# Designing a minibinder for single-stranded DNA-binding protein

This site on single-stranded DNA-binding protein posed a mixed chemical problem. Its strands and loops presented tryptophan rings, which invite nonpolar cover, beside arginines, which need water or polar partners. A helical minibinder had to accommodate both. All structures and binding effects here were computed rather than measured.

Target sequence: MKERITIVGNVAATPELRRMPSGDAVVSFRVGVTERRQDRQTSQWVDGRTSWYRVSAYRGLAENIHRSIGSGERVFVSGRFSLQEWETDTKKGVSAEIEAEAVGHDLRWGTTVYTRTGARSEDSAGHDASHPAGPVDDDGWAAPGAVGEEARVGATPF

Starting binder: MSFEEYMKRLIKEFEKALQEALEEGASLQELHKIMQKYMQRIAAAAEEYGIEDEEEQEKYFSQIMKKFEDYYDKYENQ

Computed backbone of the complex, before any changes:
């Protein structure tokens, strides 16, 4: 049984959405957690270290992460933790991995606009900057109102 | 210019931007936005230069985040 962990850290590169052979969405991204230590004898801050975690998520959560989380953003991630050894021709190491069960923005650093999964946009012509409607089925990916870029199949006016 | 040379320039720009913002009384949210912008620039540069080695990228992301935490501590102690 994998242990549960919760981390708070910064997203490196923008999470990328992929499809498994089953058709399920999957997202993978890295989160860095930087700790700070203070030397109690000197009251001086000493160099901390950054721990890197690879976060994976599936299905609806993956789609919502892809639409919601961008590079450099501060996030909470809760999920099941594991250590994975890896090796290439030139390097080897250990990856700390989390299969996410929940992800959210750390609101200490900013605000968000909530859109309920499955909400449907009533405006089919002029699109808002936000797409509160998020139907789960459409032109072969997440609902047109769920992604911050142009809607698929040219649904974005202009 | 090599990726390493570009990253050194970005980090120096970041440090200067943070110091100037702190001296001007920027909020924590404004300081954090500066960090987000520079993390995004690292990610974009890694893609443009074809840097696929995640540990190499993480080296520079870590530097950005660490410098932010140093300035954040100064902000809290004002």
């Amino acid at each position: 049984m994998k242990e549960r962990i919760t981390i708070v850290g910064n997203v490196a590169a923008t999470p990328e959405l992929r499809r498994m052979p089953s058709g399920d969405a999957v997202v993978s991204f890295r989160v860095g957690v930087t700790e700070r230590r203070q030397d109690r004898q000197t009251s001086q801050w000493v160099d901390g270290r950054t721990s890197w975690y690879r976060v994976s998520a599936y299905r609806g959560l993956a789609e919502n992460i892809h639409r919601s989380i961008g590079s450099g953003e501060r996030v909470f991630v809760s999920g099941r933790f594991s250590l994975q050894e890896w090796e290439t021709d030139t390097k080897k190491g250990v990856s700390a991995e989390i299969e996410a069960e929940a992800v959210g923005h750390d609101l200490r650093w900013g605000t968000t606009v909530y859109t309920r999964t499955g909400a449907r946009s009533e405006d089919s012509a002029g699109h808002d900057a936000s797409h509160p409607a998020g139907p789960v089925d459409d032109d072969g990916w997440a609902a047109p109102g769920a992604v911050g870029e142009e809607a698929r199949v040219g649904a974005t006016p202009f | 210019m090599s990726f390493e040379e570009y990253m050194k320039r970005l980090i120096k720009e970041f440090e200067k931007a943070l110091q100037e913002a702190l001296e001007e009384g920027a909020s924590l949210q404004e300081l954090h936005k500066i960090m987000q912008k520079y993390m995004q620039r690292i990610a974009a540069a890694a893609e443009e230069y074809g840097i696929e080695d995640e540990e190499e990228q993480e080296k520079y992301f870590s530097q950005i985040m660490k410098k932010f935490e140093d300035y954040y501590d100064k902000y809290e102690n004002q």

Each variant was made from the template, the best design so far. Positions refer to the binder, while residues written like W52 belong to the target unless marked otherwise.

## Variant 1

The edits were K to E at position 8, Q to P at 29 and H to F at 32. The lysine had no steady contact, the glutamine hydrogen-bonded to R108's backbone, and the histidine rested against W109.

With these in place, predicted binding was weaker than the template's. Phenylalanine touched R74 and W109, but proline lost the hydrogen bond and may have strained helix 2.

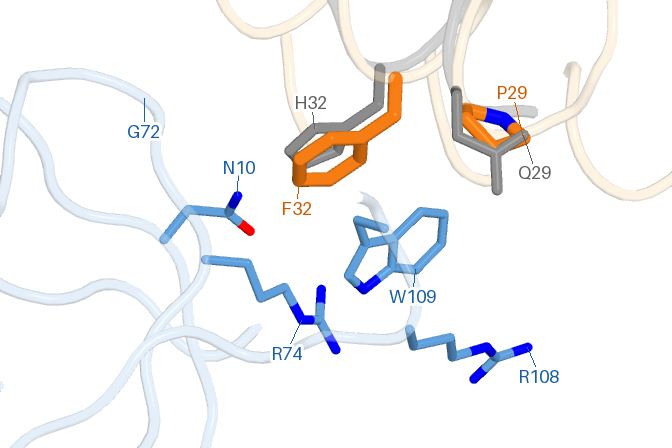
H to F at 32 and Q to P at 29 near R108 and W109, with old side chains gray, new ones orange and target residues blue. Dashes in these pictures mark polar contacts in a single prediction; the discussion ignores those that don't recur across predictions.

## Variant 2

The edits were M to P at position 35, E to D at 54 and M to I at 65. Position 35 had grazed N10 and G72, 54 had paired with R30 and R54, and 65 had covered N10, G32 and W52.

The modelled binder appeared to bind less tightly. Aspartate kept both salt bridges, but a backbone hydrogen bond to R30 disappeared, and isoleucine missed G32. Proline may also have disrupted its helix.

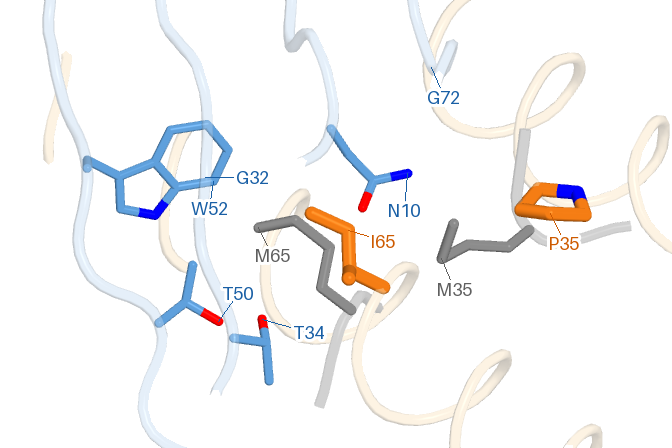
M to I at 65 and M to P at 35 near N10, G32 and W52.

## Variant 3

The edits were K to G at position 33, Q to V at 36 and F to Y at 61. The lysine had no regular partner, the glutamine touched G72, and the phenylalanine lay against A12 and W52.

Per the model, binding moved neither up nor down, and the template stayed. Valine and tyrosine kept the same partners, plausibly explaining the tie.

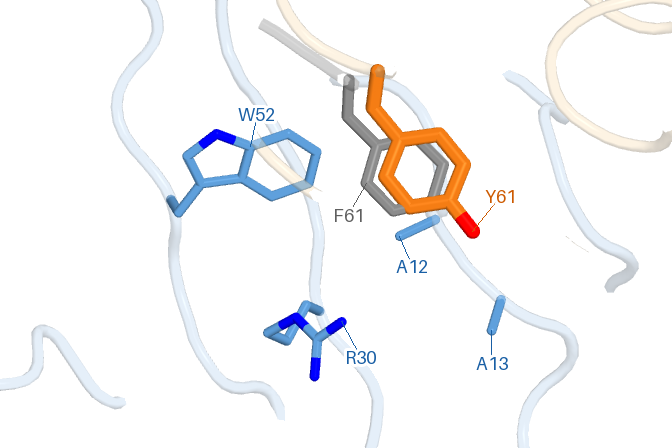
F to Y at 61 near A12 and W52.

## Variant 4

The edits were S to T at position 62, Y to Q at 72 and D to M at 73. Serine had hydrogen-bonded to W52, tyrosine had engaged R108 and W109, and aspartate had paired with R36 and touched W45.

This variant likely won on predicted binding and became the template. Threonine kept the hydrogen bond and added T50, glutamine retained only W109, and methionine lay along R36. Added nonpolar contact may have outweighed the lost polar bonds.

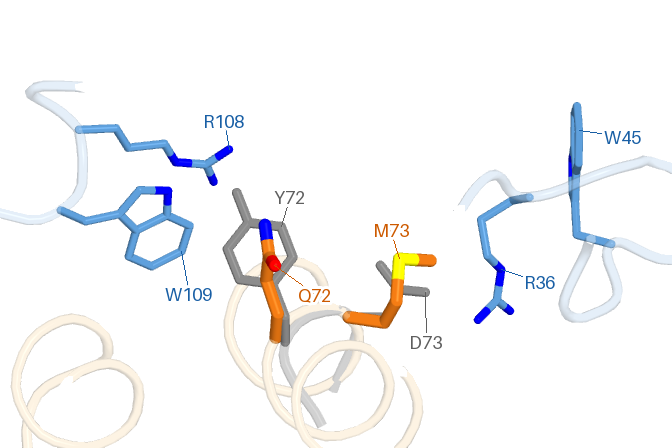
D to M at 73 and Y to Q at 72 near R36 and W109.

## Variant 5

The edits were A to K at position 26, K to L at 67 and D to K at 70. Only the aspartate had a steady contact, a salt bridge to R36.

With these edits, computed binding was stronger, and all were carried forward. Lysine at 70 met W45, and binder M73 reached Q38. Lysine's long chain plausibly suited the tryptophan ring, although the noncontacting edits could have contributed.

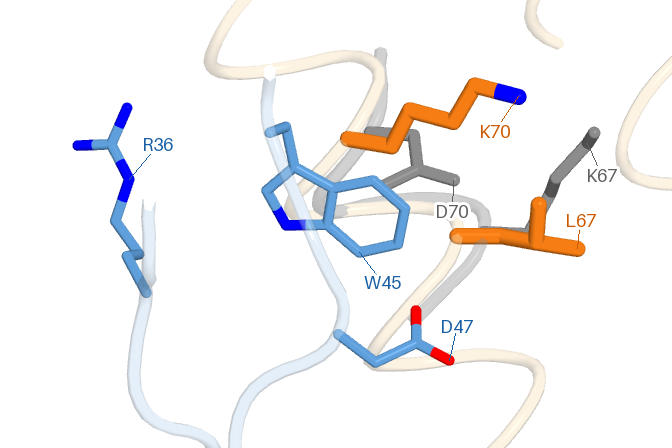
D to K at 70 and K to L at 67, with R36 and W45.

## Variant 6

The edits were M to L at position 39, Q to F at 72 and E to A at 76. Methionine had covered N10 and G72, glutamine had brushed R36, R108 and W109, and glutamate had paired with both arginines.

The modelled binder appeared to bind far less tightly. Leucine kept the same partners and phenylalanine met R36 and W109, but alanine lost both salt bridges, a plausible cost.

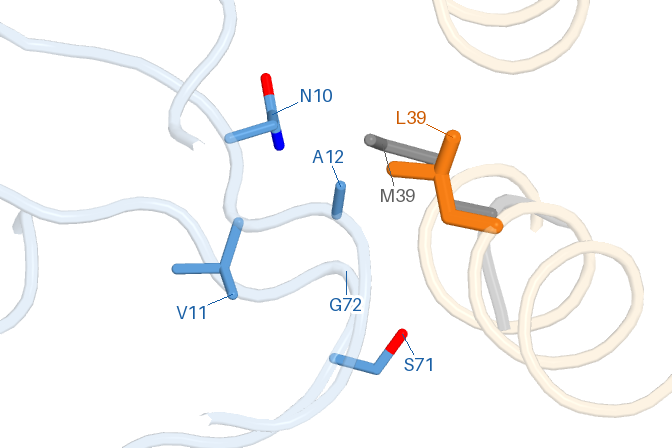
M to L at 39 near N10 and G72.

## Variant 7

The edits were Q to N at position 40, E to W at 58 and K to F at 70. Glutamine had hydrogen-bonded to S71's backbone, glutamate had paired with R30 beside W52, and lysine had touched W45.

Per the model, binding moved sharply downward. Asparagine bonded to T14, tryptophan met R30 and W52 without a salt bridge, and phenylalanine found no partner. The binder shifted, pulling positions 28 and 32 off W109, which probably added to the loss.

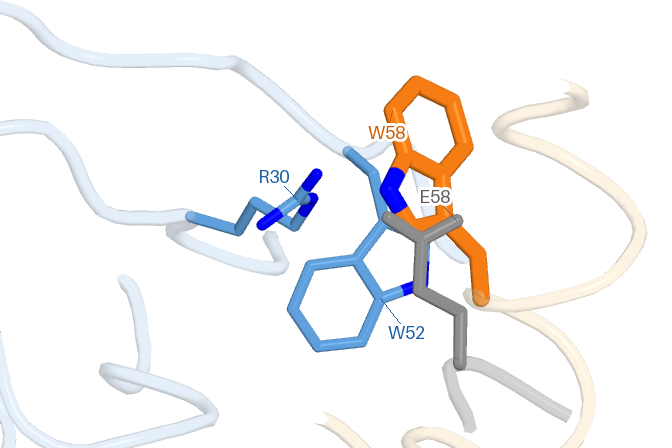
E to W at 58 near R30 and W52.

## Variant 8

The edits were E to K at position 55, F to I at 68 and E to P at 76. Position 55 had paired with K91, 68 had touched W109, and 76 had paired with R36 and R108.

This variant likely lost on predicted binding, by a wide margin. None of the replacements held a contact. Removing two acids probably suited this basic surface poorly.

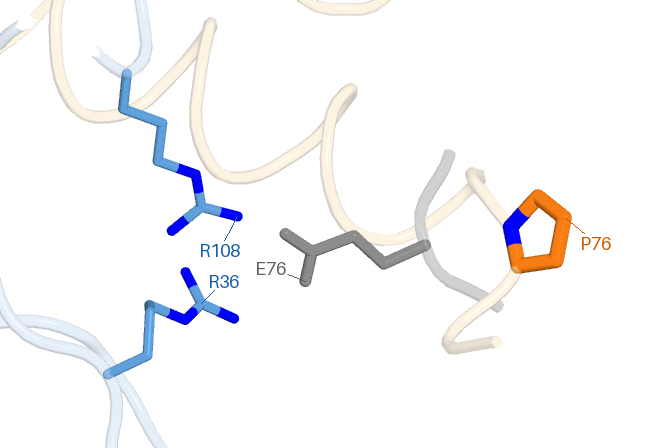
E to P at 76 near R36 and R108.

## Variant 9

The edits were Q to I at position 29, E to A at 69 and Q to M at 72. Position 29 had bonded to R108's backbone, 69 had touched T34 and paired with R36, and 72 had made only glancing contacts.

With these in place, predicted binding was weaker. Methionine met W109 and alanine met R36 and W45, perhaps too little to replace the hydrogen bond, salt bridge and T34 contact.

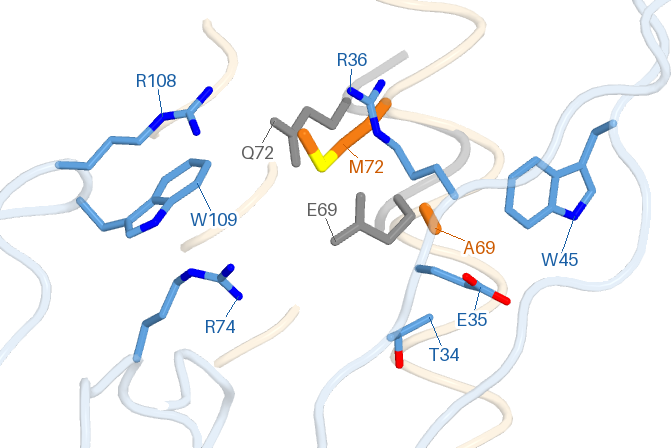
E to A at 69 and Q to M at 72 near T34, R36 and W109.

## Variant 10

The edits were L to T at position 28, M to L at 39 and F to W at 68. Positions 28 and 68 had rested against W109, and 39 against N10 and G72.

The modelled binder appeared to bind much less tightly. Threonine only grazed W109, while the others kept their partners. Leucine at 39 had now accompanied two large losses, suggesting, without proving, that its branched shape fitted poorly.

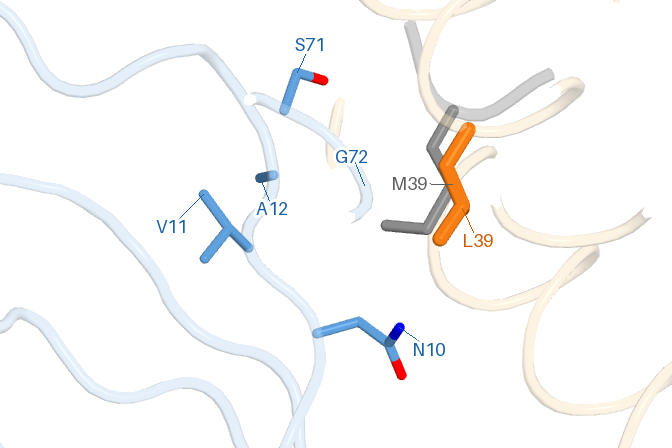
M to L at 39 near N10 and G72.

## Variant 11

The edits were M to Q at position 39, E to R at 58 and K to E at 66. Methionine had covered N10 and G72, glutamate had paired with R30, and lysine had bonded to G48's backbone.

Per the model, binding moved steeply downward. The binder could not be placed reliably, leaving its contacts unknown. Repulsion from R30 and D47 after the charge reversals was one possible cause.

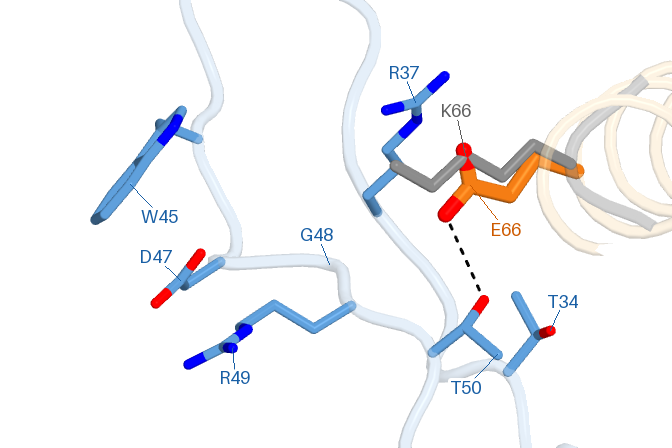
K to E at 66, with D47 and G48.

## Variant 12

The edits were H to Q at position 32, Q to R at 40 and F to Y at 61. Histidine had touched W109, glutamine had bonded to S71's backbone, and phenylalanine had covered A12 and W52.

Against the template, this variant likely lost on computed binding. Those partners remained, but the S71 hydrogen bond vanished and binder L28 left W109, either of which could have mattered.

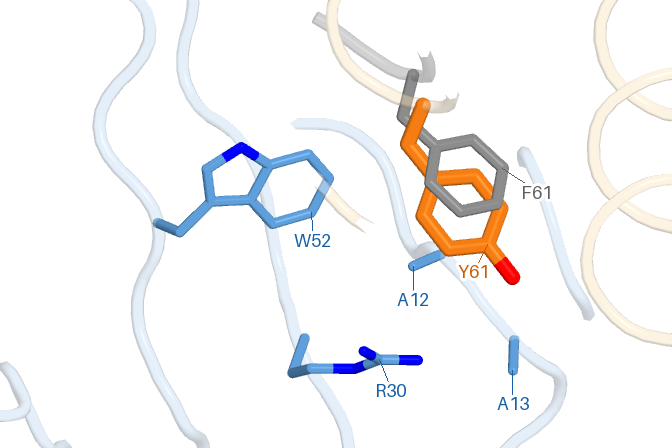
F to Y at 61 near A12 and W52.

## Variant 13

The edits were H to I at position 32, A to L at 43 and K to R at 70. The old residues touched W109, A13 and W45, respectively.

With these edits, predicted binding was far weaker. Isoleucine merely brushed G72, leucine kept A13, and arginine paired with D47. Positions 39, 40 and 68 also lost contacts, suggesting a broadly disturbed fit.

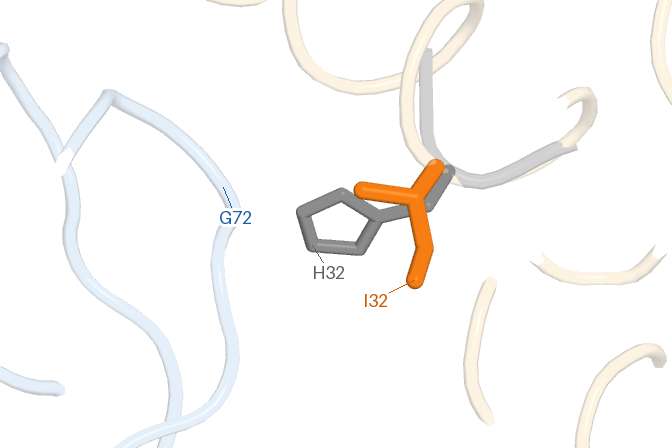
H to I at 32 near G72, with the old binder laid onto the new pose.

## Variant 14

The edits were K to G at position 33, F to M at 68 and E to V at 69. Lysine had lacked a partner, phenylalanine had touched W109, and glutamate had met T34 and paired with R36.

The modelled binder appeared to bind more tightly and became the template. Glycine and methionine made no steady contact, while valine lay against T34 and R36, and binder M73 regained R36. Valine perhaps supplied nonpolar cover that alanine could not, though its effect was not isolated.

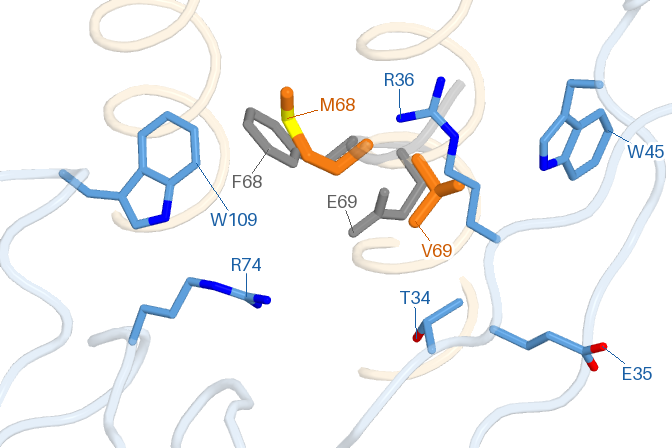
E to V at 69 and F to M at 68, with T34, R36 and W109.

## Variant 15

The edits were E to D at position 15, E to I at 54 and F to Y at 61. Position 15 had lacked contacts, 54 had touched R30 and paired with R54, and 61 had covered A12 and W52.

Per the model, binding moved downward. Tyrosine kept its partners, but isoleucine only grazed R30. Since tyrosine had earlier accompanied a tie, the lost salt bridge seemed the likelier cause.

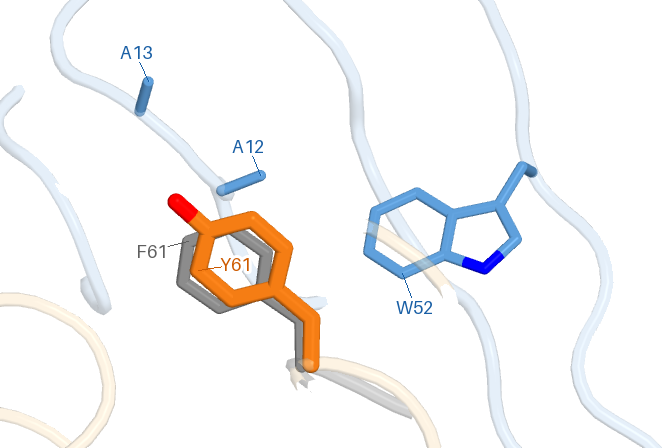
F to Y at 61 near A12, A13 and W52.

## Variant 16

The edits were Q to R at position 29, M to F at 39 and T to Q at 62. Glutamine had touched W109, methionine N10 and G72, and threonine T50 and W52.

This variant likely lost on predicted binding. All those partners remained, arginine bonded to R108's backbone, and phenylalanine added V11 and A12, so the contacts did not explain the loss.

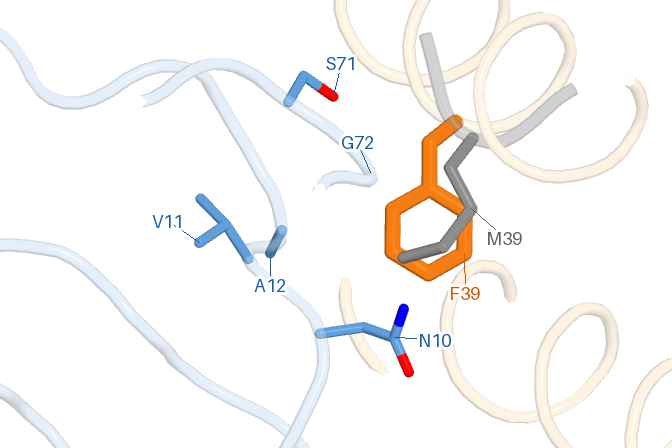
M to F at 39 near N10, V11, A12 and G72.

## What this target wanted from a binder

The best design was variant 14, which also carried the edits of variants 4 and 5. It was predicted to bind far better than the start, with a confidently modelled interface.

Final binder: MSFEEYMKRLIKEFEKALQEALEEGKSLQELHGIMQKYMQRIAAAAEEYGIEDEEEQEKYFTQIMKLMVKYQMKYENQ

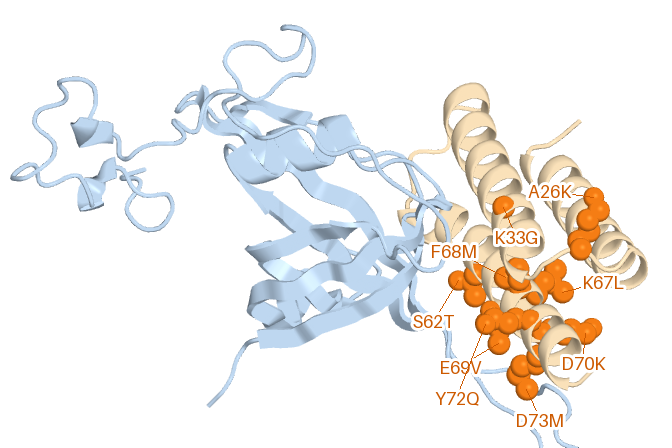
The final complex, with the target pale blue, the binder pale orange and changed side chains as orange spheres.

On helix 2, the predictions favored binder L28 and H32 against W109, flexible methionine at 39 over N10 and G72, and glutamine at 40 bonding to S71's backbone. On helix 3, they favored surrounding W52 with an aromatic ring at 61, a small hydrogen-bonding threonine at 62 and methionine at 65. Nonpolar side chains at 69 and 73 lay along R36, lysine at 70 covered W45, and glutamates at 54, 58 and 76 paired with target arginines.

The predictions disfavored variants that removed those acids, replaced methionine at 39, pulled helix 2 off W109 or put proline in a helix. Because edits always came in groups, each single-position preference remained an inference.